The target is a bacterial addiction module antidote protein of the HigA family, with the sequence: MEREMPPVHPGAVLREDILKEMKLSITKAADGLAVSRKQLSEVVNEVSAISAEMAVRLENGFGVSAEFWLDMQKKYDIWKVKQSGRAGNVRRMHSAEPAA

The starting design is a minibinder of 66 residues: MSARERLRSILERYGKLGAYMIIRYLKEHEGISTLEELFEAAAEYGISRDDFTDEEIEAIDEFLND

The site is a largely helical surface where hydrophobic target residues, including Val8, Val13, Ile18, Val64, Phe68 and Met72, are bordered by the acidic Asp17, Glu21 and Asp71 and the basic Lys75. The binder's second helix lays Met21, Ile22 and Tyr25 against the hydrophobic patch. Its Arg8 and Arg24 form salt bridges on the acidic border, and its Tyr45 reaches the target from a loop.

All structures and outcomes here are computed rather than measured, with each effect obtained by comparing how the predicted interfaces of two designs are rated. Each trial applies one or more swaps to the incumbent, the best binder design so far.

Trial 1 swaps arginine 8 to histidine and tyrosine 25 to tryptophan, and comes out about level in the prediction. In the incumbent, Arg8 on the first helix forms salt bridges with the target's Asp17 and Glu21, while Tyr25 rests against the target's Val8, Phe68 and Met72 and hydrogen bonds to Lys75. The variant cannot be placed reliably, so what replaces these contacts is unknown. Neither swap is kept.

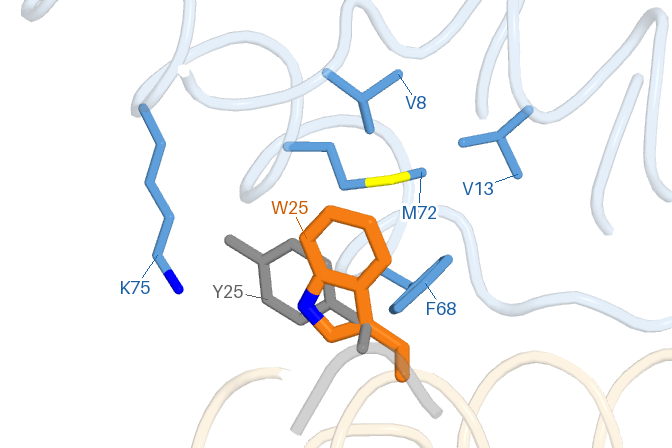
Tyrosine 25 to tryptophan, with the old side chain in gray, the new one in orange, and target residues including Val8, Phe68, Met72 and Lys75 in blue. Throughout, dashed lines are the polar contacts of just the one model drawn; the text counts only contacts that most of the models share.

In trial 2, isoleucine 22 to methionine and tyrosine 45 to isoleucine are together predicted to be harmful, and are discarded. Both original residues touch the target's Phe68, and Tyr45 also lies against Glu67 and hydrogen bonds to Asp71. Isoleucine has neither a ring nor a hydroxyl, which may explain the loss, but the variant's pose is uncertain and either swap could be responsible.

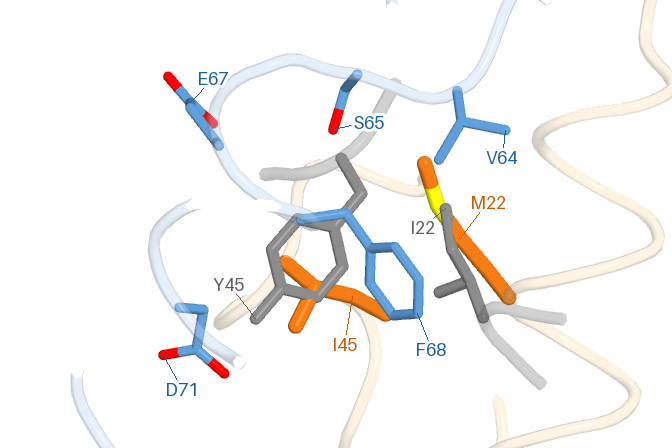
Tyrosine 45 to isoleucine and isoleucine 22 to methionine, near the target's Val64, Glu67, Phe68 and Asp71.

Trial 3, arginine 8 to tyrosine, is predicted to be harmless but brings no gain. Tyrosine still leans on the target's Glu21 while giving up the arginine's salt bridges. Elsewhere the binder's Arg4 picks up a salt bridge to Glu21 and its Arg24 settles against Asp17, which may compensate. The starting design remains the incumbent.

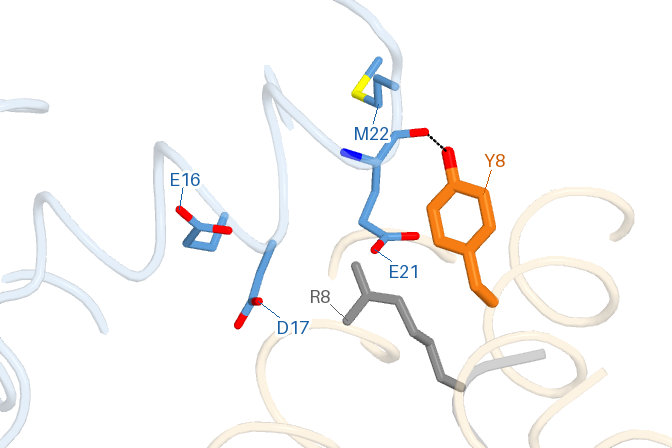
Arginine 8 to tyrosine, beside the target's Glu16, Asp17, Glu21 and Met22.

Trial 4 combines methionine 21 to tyrosine with tyrosine 25 to tryptophan, and predicted affinity hardly changes. The binder adopts a different pose. Tyr21 retains the methionine's contacts with the target's Val13, Asp17, Ile18 and Val64, but not Trp69. Trp25 leaves Phe68, Met72 and Lys75 to lie on Val8, Ala12 and Val13. The larger rings seem to trade one fit for a comparable one, and are not kept.

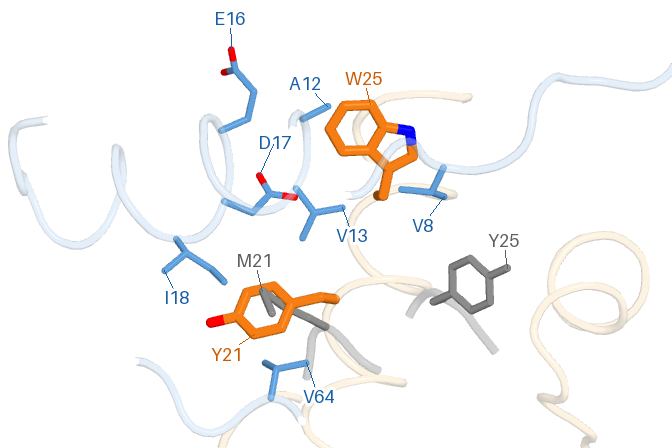
Methionine 21 to tyrosine and tyrosine 25 to tryptophan, with the target's Val8, Ala12, Val13, Asp17, Ile18 and Val64.

With arginine 24 to glutamate, trial 5 comes out neither ahead nor behind in the prediction. The swap puts an acid where the second helix had a salt bridge to the target's Asp17, which would ordinarily be unfavorable. No dependable pose emerges, so contacts cannot explain the apparent tolerance. Arg24 stays.

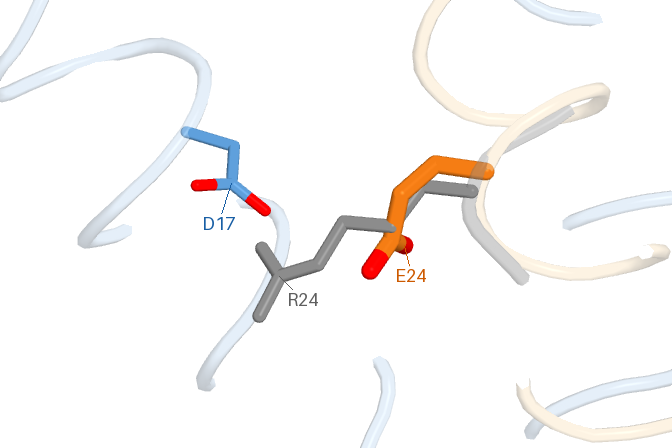
Arginine 24 to glutamate, with the target's Asp17.

Trial 6 changes arginine 8 to glutamine and leaves the modelled interaction about as strong as before. A neutral hydrogen bond to the target's Glu21 replaces the salt bridges to Asp17 and Glu21. Together with trial 3, this suggests that binder position 8 does not need a positive charge. The incumbent is unchanged.

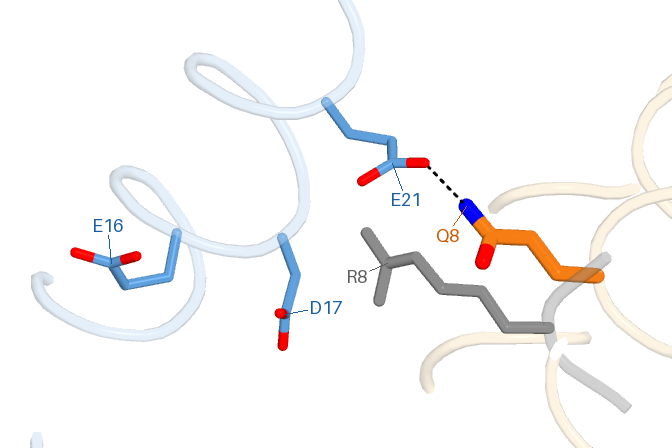
Arginine 8 to glutamine, near the target's Glu16, Asp17 and Glu21.

Trial 7 swaps methionine 21 to phenylalanine, and the modelled interface improves. The pose shifts, with the ring keeping the target's Asp17, Ile18 and Val64, leaving Val13 and Trp69, and reaching Met22. The binder's Arg24 also gains a salt bridge to Glu21. A rigid, nonpolar ring plausibly fills this mostly hydrophobic spot better than a flexible chain. Tyrosine brought no such gain in trial 4, perhaps because of its hydroxyl or the accompanying tryptophan. The Phe21 design becomes the incumbent.

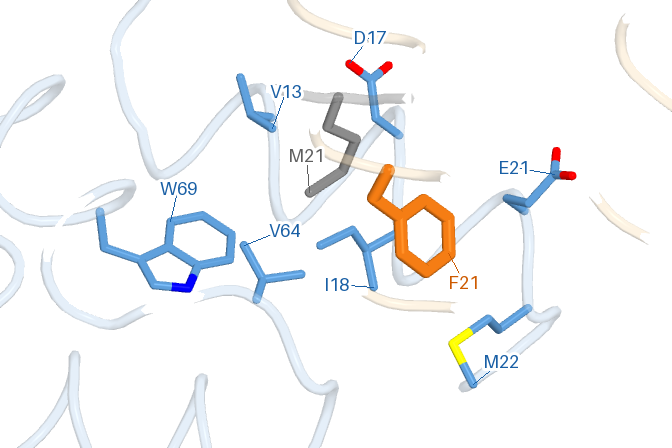
Methionine 21 to phenylalanine, among the target's Val13, Asp17, Ile18, Met22, Val64 and Trp69.

Trial 8 pairs arginine 8 to tyrosine with tyrosine 25 to phenylalanine, and comes out far ahead in the prediction. Tyr8 stays against the target's Glu21 without the salt bridge. In the incumbent's shifted pose, Tyr25 touches the target's Val13, Phe68 and Met72 but no longer hydrogen bonds to Lys75. Phe25 keeps that packing and adds Val8, while the binder's Arg24 gains a hydrogen bond to the backbone of Asp17. Removing an unpartnered hydroxyl from hydrophobic surroundings is a plausible explanation, especially as Tyr8 was neutral in trial 3, but neither swap is tested alone in this background. Both are carried forward.

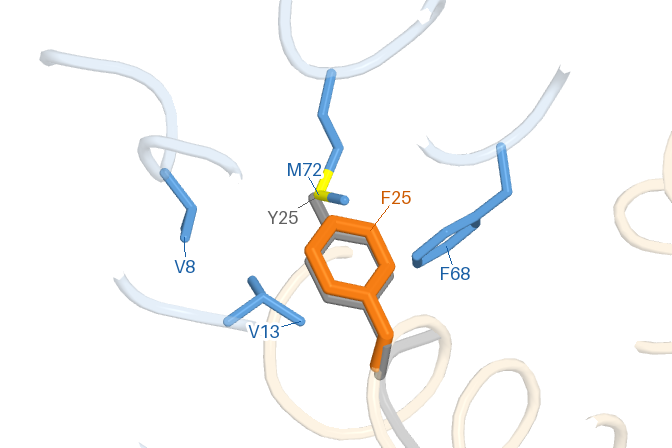
Tyrosine 25 to phenylalanine, with the target's Val8, Val13, Phe68 and Met72.

In trial 9, glutamate 44 to lysine and glutamate 56 to aspartate leave predicted affinity essentially where it was. The binder's loop residue Glu44 sits near the like charge of the target's Asp71, and lysine turns this into a salt bridge. Position 56, on the fourth helix, has no lasting contact with the target in either form. These contacts do not explain the absence of a gain, and the pair is set aside.

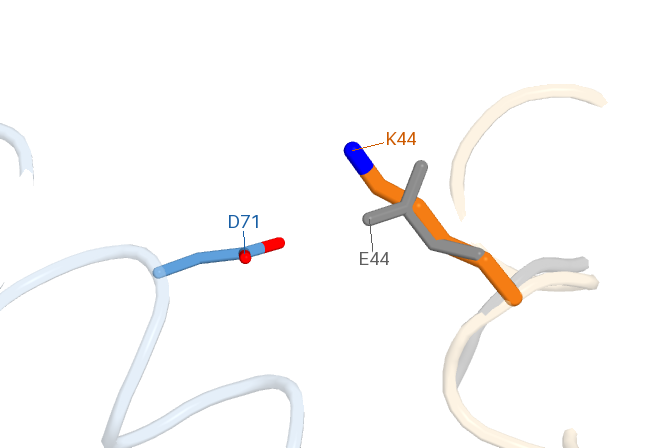
Glutamate 44 to lysine, beside the target's Asp71.

Trial 10 introduces glycine 18 to proline and phenylalanine 25 to tryptophan, and the modelled interface deteriorates sharply. Where Gly18 only grazes the target's Phe62, Gly63 and Val64, proline presses against the latter two. Trp25 loses the target's Val8, and the binder's Arg24 loses its packing and backbone hydrogen bond with Asp17. Proline may distort the second helix, and the indole may be too bulky for its place. Their shares cannot be separated, and both are rejected.

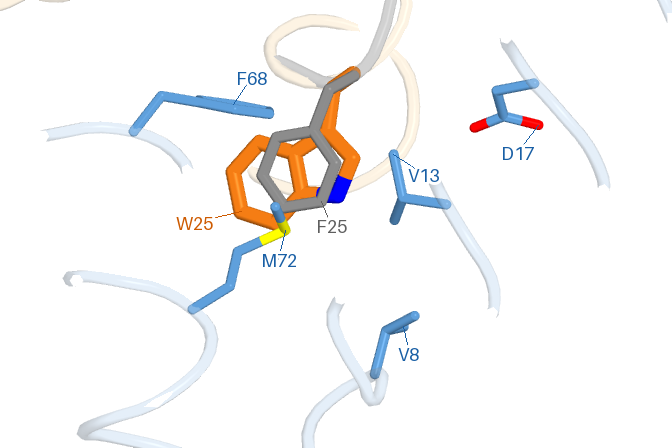
Phenylalanine 25 to tryptophan, with the target's Val8, Val13, Asp17, Phe68 and Met72.

When trial 11 swaps isoleucine 22 to phenylalanine and tyrosine 45 to arginine, predicted affinity decreases greatly. Phe22 keeps the isoleucine's contact with the target's Phe68 but loses Val64. Arg45 merely brushes the target's Phe68 and Asp71, whereas tyrosine lay against Glu67 and Phe68 and hydrogen bonded to Asp71. A complementary charge apparently cannot make up for the fit lost across these positions, and the incumbent stands.

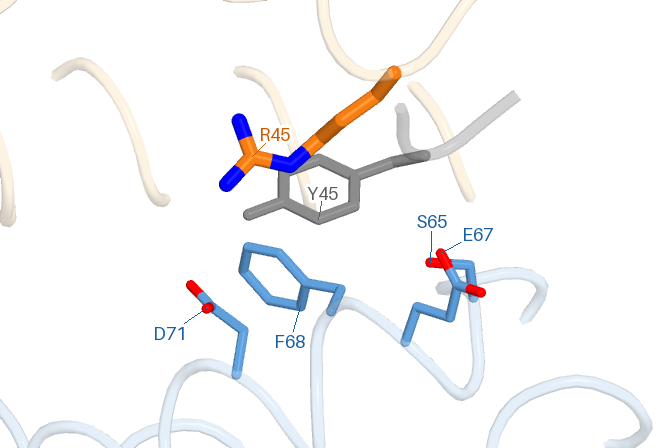
Tyrosine 45 to arginine, near the target's Ser65, Glu67, Phe68 and Asp71.

Trial 12, tyrosine 20 to glutamine, is predicted to be very harmful. From the second helix, Tyr20 both lies against the target's Glu21 and hydrogen bonds to it, and without it the prediction no longer settles on a trustworthy pose. Glutamine can also donate hydrogen bonds, so the ring's reach and flat surface probably matter. Tyr20 is retained.

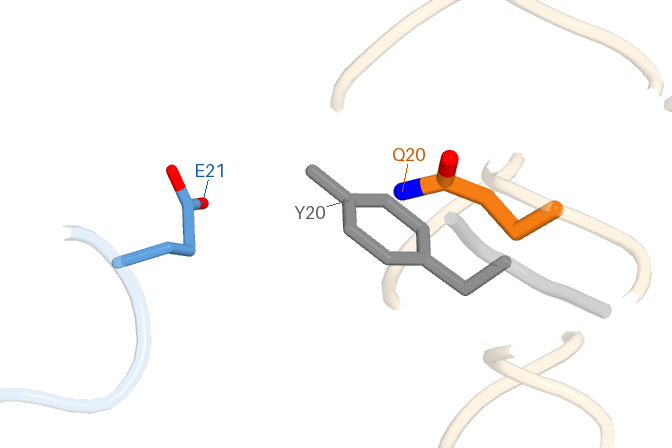
Tyrosine 20 to glutamine, with the target's Glu21.

Trial 13 returns phenylalanine 21 to methionine, and the modelled interaction gets much weaker. With the ring removed from the target's Asp17, Ile18, Met22 and Val64, the binder's placement becomes uncertain. This agrees with trial 7 and suggests that Phe21, which stays, anchors the pose.

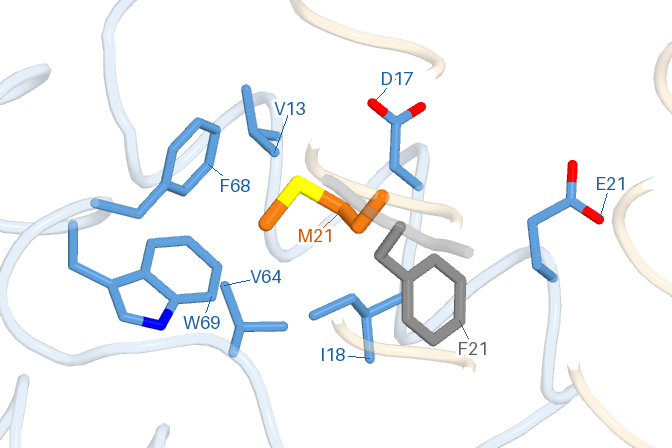
Phenylalanine 21 to methionine, among the target's Val13, Asp17, Ile18, Val64 and Trp69.

Glycine 18 to proline and isoleucine 22 to leucine make up trial 14, which comes out behind in the prediction. Pro18 rests on the target's Gly63, which glycine only skims, and Leu22 holds Phe68 but loses Val64. The binder's Tyr8 gains contact with Met22, but its Arg24 loses the hydrogen bond to the Asp17 backbone and its Tyr45 leaves Glu67. That hydrogen bond disappears in both proline variants, hinting at a disturbed helix, although proline is never tested alone. Neither swap is adopted.

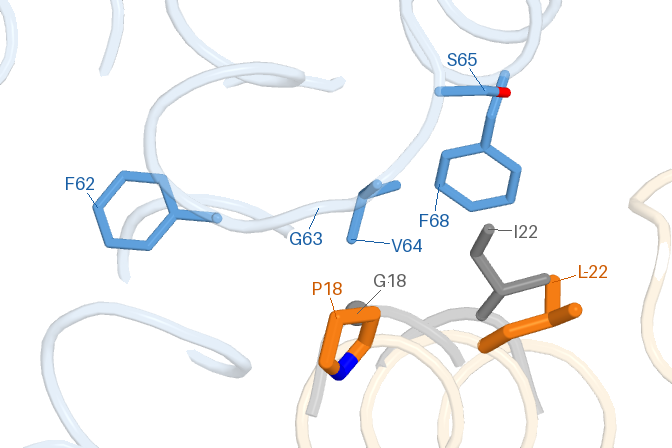
Glycine 18 to proline and isoleucine 22 to leucine, beside the target's Phe62, Gly63, Val64 and Phe68.

Trial 15 combines glutamate 44 to lysine with isoleucine 47 to valine, and predicted affinity increases. Lys44 again replaces a like-charge approach with a salt bridge to the target's Asp71, and the neighboring Tyr45 now also lies against that aspartate. Neither residue at loop position 47 makes steady contact with the target. Because the same salt bridge brought no gain in trial 9, it cannot take sole credit: valine may help the loop settle, or Asp56 may have masked a benefit earlier. Both swaps enter the incumbent.

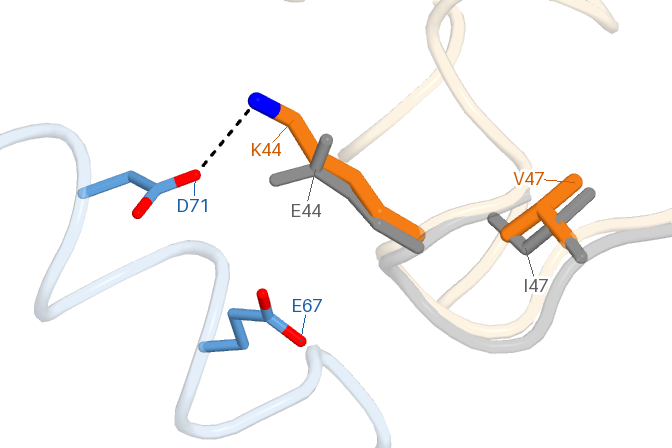
Glutamate 44 to lysine and isoleucine 47 to valine, with the target's Glu67 and Asp71.

In trial 16, phenylalanine 21 to asparagine and arginine 24 to glutamate put the design far behind in the prediction. A small polar group replaces the ring that lay on the target's Ile18, Met22 and Val64, and an acid replaces the arginine that paired with Asp17 and Glu21. No reliable pose remains. Given trial 13, losing the ring could suffice, so any added cost of reversing the charge is unresolved. Both swaps are dropped.

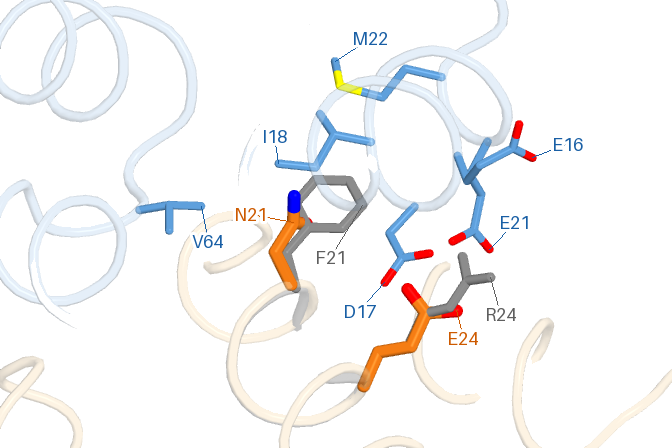
Phenylalanine 21 to asparagine and arginine 24 to glutamate, laid onto the earlier design's pose, with the target's Asp17, Ile18, Glu21, Met22 and Val64.

The best design is therefore that of trial 15, which carries Tyr8, Phe21, Phe25, Lys44 and Val47. It comes out far ahead of the starting design in the prediction, and its interface is modelled with confidence.

Its sequence is: MSARERLYSILERYGKLGAYFIIRFLKEHEGISTLEELFEAAAKYGVSRDDFTDEEIEAIDEFLND

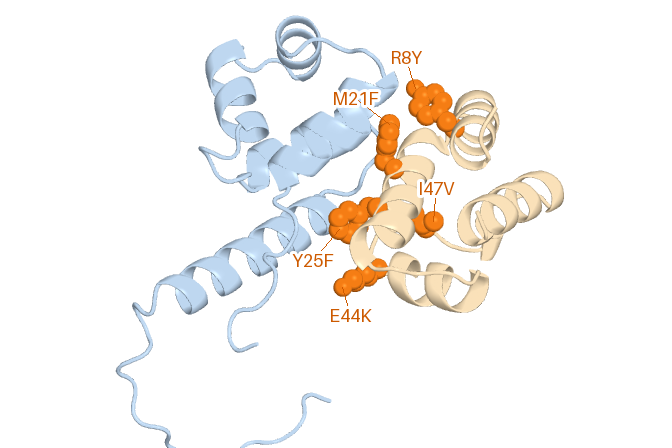
The final complex, with the target in pale blue, the binder in pale orange, and side chains that differ from the start as orange spheres.

Against this target, the predictions favor a helix that presents nonpolar aromatic rings to the hydrophobic patch. The clearest case is phenylalanine at binder position 21, against the target's Ile18, Met22 and Val64. Paired swaps also point to phenylalanine at 25, over Val8, Val13, Phe68 and Met72, and to isoleucine at 22, which spans Val64 and Phe68.

Along the acidic border, the predictions favor hydrogen bond donors and positive charges. The binder's Tyr20, against the target's Glu21, has the most direct support. The best design also sets Arg24 against Asp17 and Glu21, and Lys44 and Tyr45 against Asp71 with Val47 nearby in the loop, though their individual contributions are less certain. Binder position 8 is permissive, accepting arginine, glutamine or tyrosine in the starting design. The predictions argue most directly against giving up the binder's rings at 20 and 21 and, on the evidence of paired swaps, against proline at 18, tryptophan in place of Phe25, and the replacements tried for Ile22 and Tyr45.